Researcher: The target is a pentatricopeptide repeat-containing protein from Mesangiospermae.

Target sequence: MLKDGSSSPNAFTISCALMACARLSVLRFGREIHAYVFRNQSEAEILFVNNCLIDMYSKCGHIDAAQKVFYRIPQKNYVSFTSLMTGYGMHGRGEDALSIFAEMHKSGLSPDGVTLLVLLYACSHSGMVEQGLRYFETMGKDYGLVLVLNTMLVLLIR

Starting binder: SILEEILEALESGEIKSKEDAQKVIELLKPLYEEIRKKRGQNPEQRRNYMIQFIKILAKLAEFIL

Modeller: All structures and outcomes here come from computational prediction, with no experimental check.

Researcher: Binder Ile25 packs against target Leu149, Met152 and Leu153. True or false: Ile25Val would boost predicted affinity.

Modeller: True, and this variant becomes the reference. Valine keeps those partners, while binder Ala21 now reaches target Leu156, and binder Leu57 and Leu60 reach Met152. The smaller side chain may let the helices settle closer.

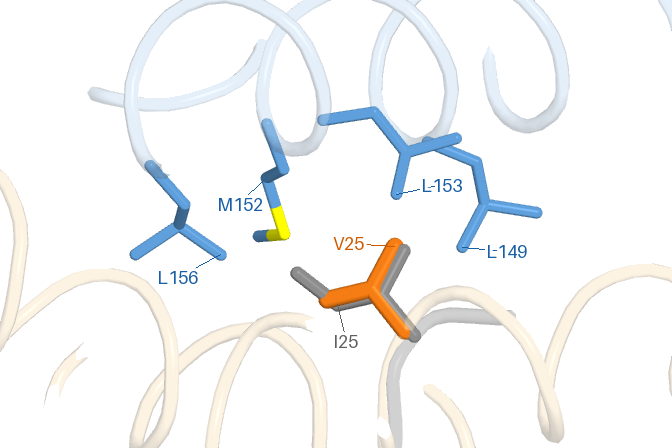
Ile25Val beside target Leu149, Met152 and Leu153, with the old side chain gray, the new orange and the target blue. Each close-up shows one of several predicted models, with close polar atoms joined by dashes; the text goes by what most predictions agree on, which may be fewer bonds.

Researcher: Ala58 grazes target Leu120, Tyr121, Ser124 and His125, and Glu62 hydrogen-bonds to His125. Is binding worse or better with Ala58Leu and Glu62Leu?

Modeller: Much worse in prediction, with no reliable binding position. Crowding at 58 or the missing hydrogen bond could be responsible.

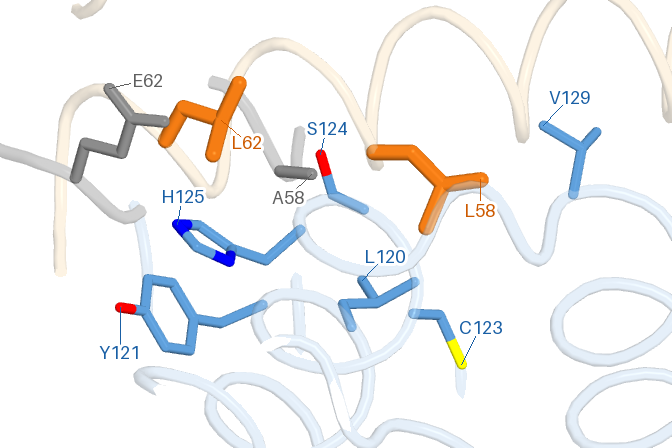
Ala58Leu and Glu62Leu near target Tyr121, Ser124 and His125.

Researcher: Gln22 skims target Leu153, Leu156 and Ile157, while Leu57 packs against Leu120, Leu149 and Met152. Do Gln22Ile and Leu57Ile make a stronger binder or a weaker one?

Modeller: A stronger predicted binder, and the new reference. Ile22 rests against target Leu156 and Ile157, while Ile57 adds Leu145 to its partners. Both plausibly suit this hydrophobic surface, though their contributions can't be separated.

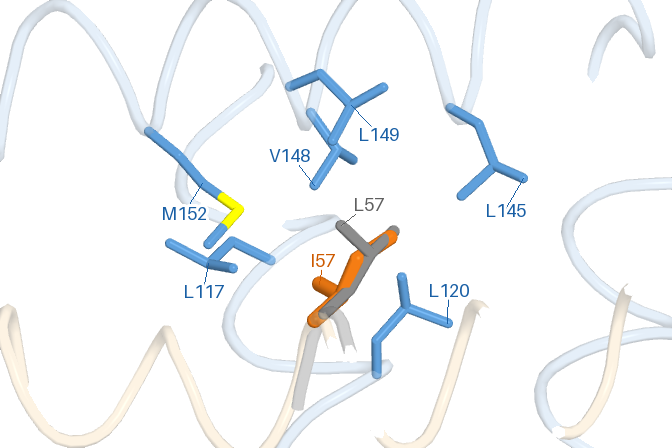
Leu57Ile among target Leu120, Leu145, Leu149 and Met152.

Researcher: Arg47 forms a salt bridge with target Glu130, and Ile64 touches Met152, Leu155 and Leu156. Is the variant with Arg47Tyr and Ile64Thr a poorer binder?

Modeller: Yes, it is predicted to be poorer. Tyr47 hydrogen-bonds to target Glu130 and touches Leu133, but the charge pairing is gone. The smaller, more polar Thr64 loses Met152. Either loss could matter.

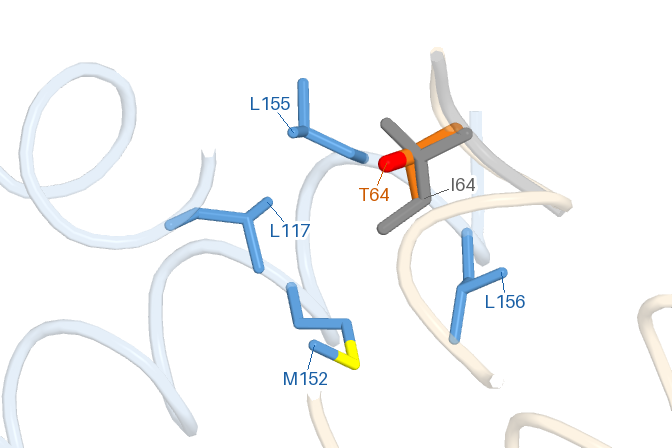
Ile64Thr near target Met152, Leu155 and Leu156.

Researcher: Arg39 lies near the like-charged target Lys141, and Leu60 touches Met152. Should Arg39Ile with Leu60Lys be considered a gain-of-binding variant?

Modeller: No, predicted binding falls sharply, and no dependable complex emerges. Putting a charge beside hydrophobic Met152 may outweigh any relief from repulsion.

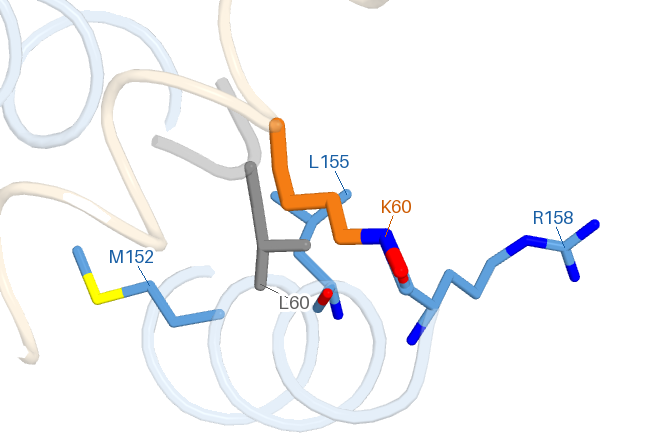
Leu60Lys near target Met152, Leu155 and Arg158.

Researcher: Ile51 touches target Val129, and Ala58 sits lightly by Ser124. If built, would a variant with Ile51Leu and Ala58Met beat the reference?

Modeller: Probably not; it is expected to fall short. Leu51 switches to target Leu133, and Met58 contacts Leu120, Ser124 and Val129. Binder Glu62 trades its hydrogen bond with target His125 for one with Ser124, and binder Ile54 loses Val129. Bulk at 58 may displace its neighbours.

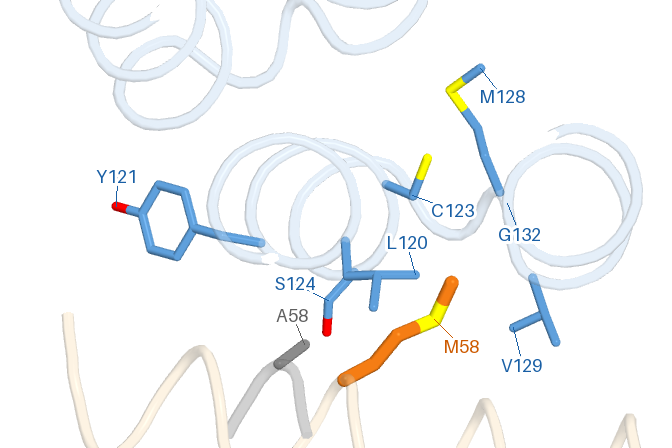
Ala58Met beside target Leu120, Ser124 and Val129.

Researcher: Glu26 touches target Leu153, Leu28 touches Leu149, and Ile54 and Ile57 cover the patch around Leu120. True or false: Glu26Lys, Leu28Arg, Ile54Gln and Ile57Asp would raise affinity.

Modeller: False; predicted affinity drops steeply, and the binder's placement becomes uncertain. Burying polar or charged groups against leucines is probably costly, though no single mutation can be blamed.

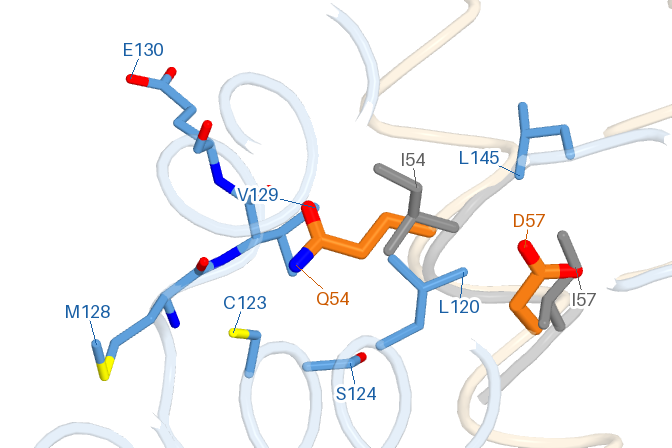
Ile57Asp and Ile54Gln, overlaid on the reference's pose, near target Leu120, Val129 and Leu145.

Researcher: Gln41 has no consistent target contact, and Ile51 touches target Val129. Is binding worse or better with Gln41Glu and Ile51Lys?

Modeller: Neither; the prediction hardly moves, so the reference stays. Glu41 remains unengaged. Lys51 keeps target Val129 and forms a salt bridge with Glu130, perhaps offsetting the lost hydrophobic character.

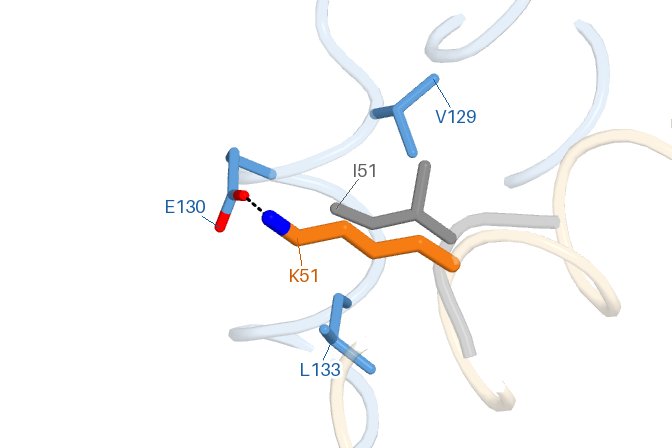
Ile51Lys beside target Val129 and Glu130.

Researcher: Ser12, on the binder's first helix, makes no lasting target contact. Is the Ser12Asn variant stronger or weaker?

Modeller: Neither; it is modelled as equivalent and isn't kept. Asparagine doesn't engage the target either.

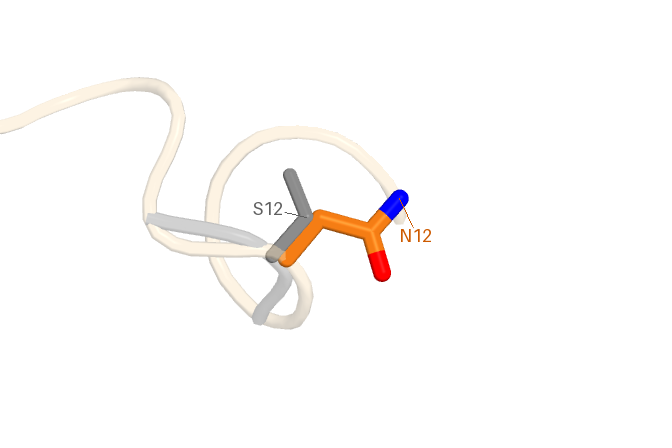
Ser12Asn, with no target residue near enough to show.

Researcher: Ala21 touches target Leu156, Arg36 pairs with Asp142, Met50 touches Leu133 and Leu145, and Leu60 meets Met152. Do Ala21Val, Arg36Tyr, Met50Phe and Leu60Tyr make a poorer binder?

Modeller: Yes, far poorer in prediction. Val21 keeps its partner, Phe50 reaches target Leu120, Val129 and Phe136, and Tyr60 hydrogen-bonds to the backbone of Met152. But Tyr36 gives up the salt bridge for contact with Lys141, and binder Ile22, Glu26 and Ile54 lose contacts. The added bulk may disturb the fit.

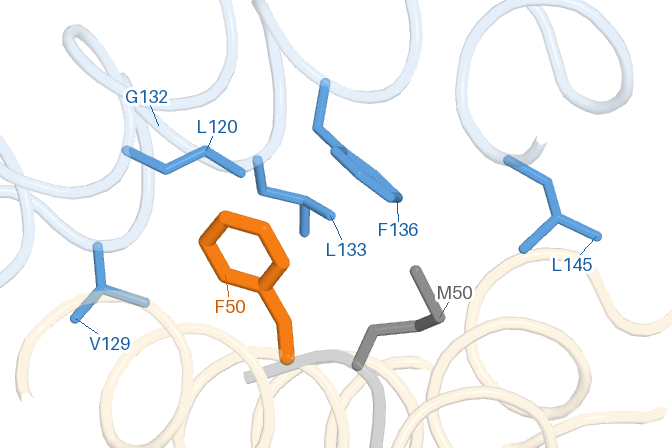
Met50Phe among target Leu120, Val129, Leu133 and Phe136.

Researcher: Ile22 and Glu26 cover target Leu153, Leu156 and Ile157, while Met50 and Ile54 share Leu133. Do Ile22Trp, Glu26Phe, Met50Ile and Ile54Phe count as a gain of binding?

Modeller: No, the predicted loss is large, with no trustworthy pose. These aromatic rings may be too big for the space, however hydrophobic they are.

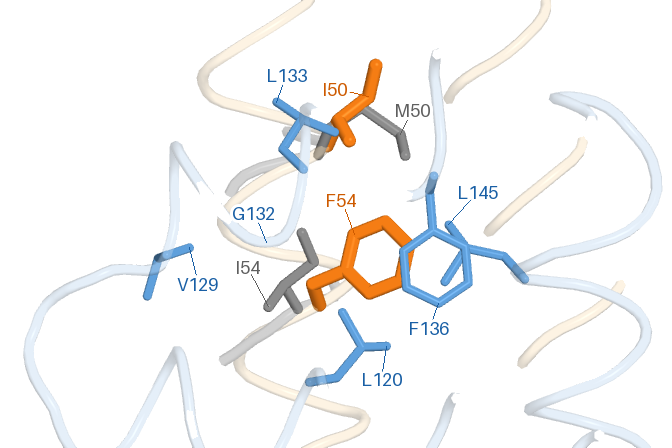
Ile54Phe and Met50Ile, overlaid on the reference's pose, near target Leu120, Val129 and Leu133.

Researcher: Val25 sits against target Leu149, Met152 and Leu153. Would Val25Met, if built, outdo the reference?

Modeller: Probably not; it is predicted to be weaker. Methionine gains target Leu156 but loses Leu149, and binder Ala21, Ile22 and Glu26 each lose a partner. Since valine also beats isoleucine, this site seems to favor a compact side chain.

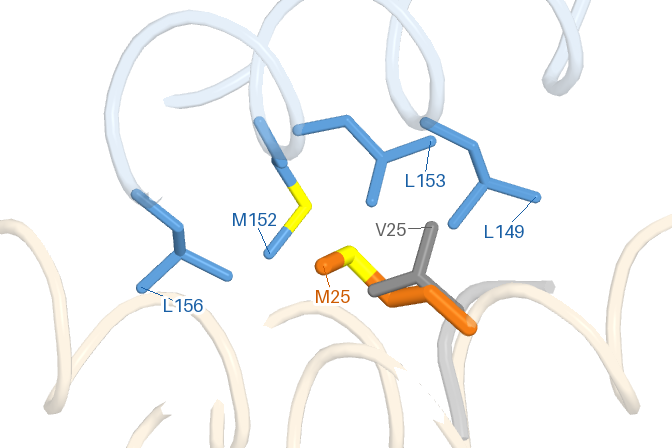
Val25Met near target Leu149, Met152, Leu153 and Leu156.

Researcher: Lys29 touches target Leu149 and Leu153 and hydrogen-bonds to Asn150. Ala58 grazes Ser124, while Ser17 and Ile35 have no regular partners. True or false: Ser17Thr, Lys29Gln, Ile35Val and Ala58Gly would boost affinity.

Modeller: True, computed affinity rises, making this the reference. Gln29 keeps target Leu149 and Asn150, Gly58 only brushes the surface, and Thr17 and Val35 stay unengaged. Binder Tyr32 gains a hydrogen bond to the backbone of target Asp142, and binder Ile64 reaches Leu117. Less bulk may allow closer seating, but no mutation is tested alone.

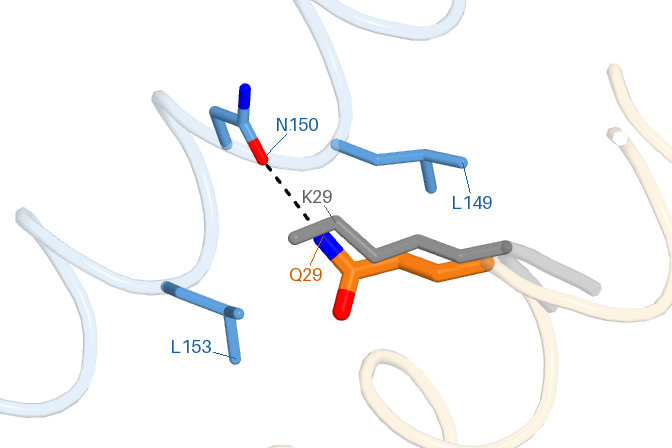
Lys29Gln beside target Leu149, Asn150 and Leu153.

Researcher: Pro30 has no persistent target contact, and Arg46 forms a salt bridge with target Asp142. Is binding worse or better with Pro30Ile and Arg46Tyr?

Modeller: Neither; predicted binding is about level, and the reference stands. Ile30 finds no partner, and Tyr46 just grazes target Lys141. That salt bridge appears dispensable.

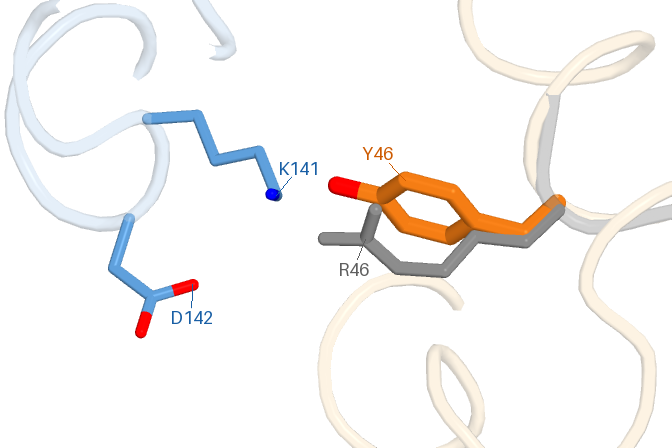
Arg46Tyr near target Lys141 and Asp142.

Researcher: Gln29 hydrogen-bonds to target Asn150, Arg36 touches Asp142 and Val146, Ile54 meets Leu120, Val129 and Leu133, and Lys55 touches Val129. Stronger or weaker with Gln29Arg, Arg36Gln, Ile54Val and Lys55Asn?

Modeller: Neither; they are predicted to bind about equally, so the reference is retained. Arg29 keeps the hydrogen bond and adds target Leu153, while Asn55 hydrogen-bonds to Ser124. Gln36 disengages and Val54 loses Leu133. Gains and losses may cancel.

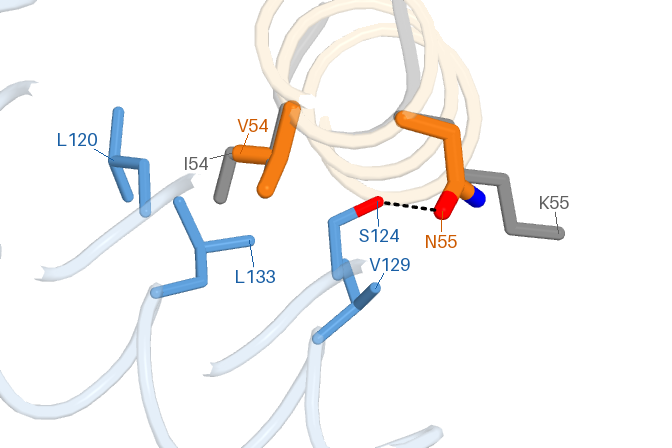
Ile54Val and Lys55Asn near target Leu120, Ser124, Val129 and Leu133.

Researcher: Asp20, on the binder's second helix, has no stable target contact. Is the Asp20Glu variant a poorer binder?

Modeller: No, it is predicted to be equivalent and isn't adopted. Glutamate keeps the charge and likewise finds no partner.

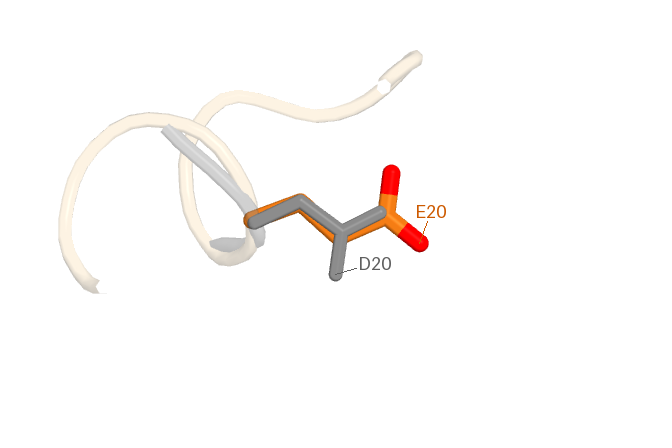
Asp20Glu, with no target residue close enough to draw.

Researcher: Which design is best overall?

Modeller: The one carrying Ser17Thr, Gln22Ile, Ile25Val, Lys29Gln, Ile35Val, Leu57Ile and Ala58Gly. Its interface is modelled with confidence, and it is predicted to bind far better than the starting design.

Final binder: SILEEILEALESGEIKTKEDAIKVVELLQPLYEEVRKKRGQNPEQRRNYMIQFIKIIGKLAEFIL

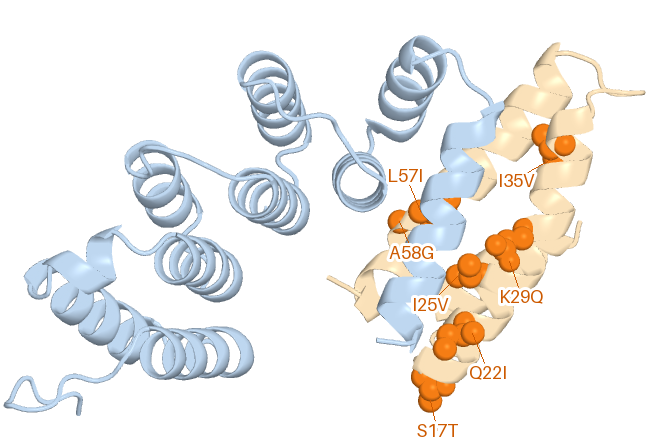
The final complex, with the target pale blue, the binder pale orange and the mutated side chains as orange spheres.

Researcher: What does this target want from a binder?

Modeller: The predictions favor closely fitting aliphatic side chains on the binder's second and third helices. Binder Ile22, Val25 and Leu28 cover the target's hydrophobic stretch from Leu149 to Ile157, with compact valine preferred at 25. Binder Met50, Ile54 and Ile57 cover target Leu120, Val129, Leu133 and Leu145, while binder Leu60, Ile64 and Leu65 extend the packing to Met152, Leu117 and Tyr121.

Around that core, the favored design hydrogen-bonds binder Gln29 to target Asn150, binder Tyr32 to the backbone of target Asp142, and binder Glu62 to target His125. Salt bridges at the edge seem to add little on their own.

The predictions favor keeping binder position 58 tiny, and avoiding charges at 28, 57 and 60 and aromatic bulk at 22, 50 and 54, although these lessons come from combined mutations.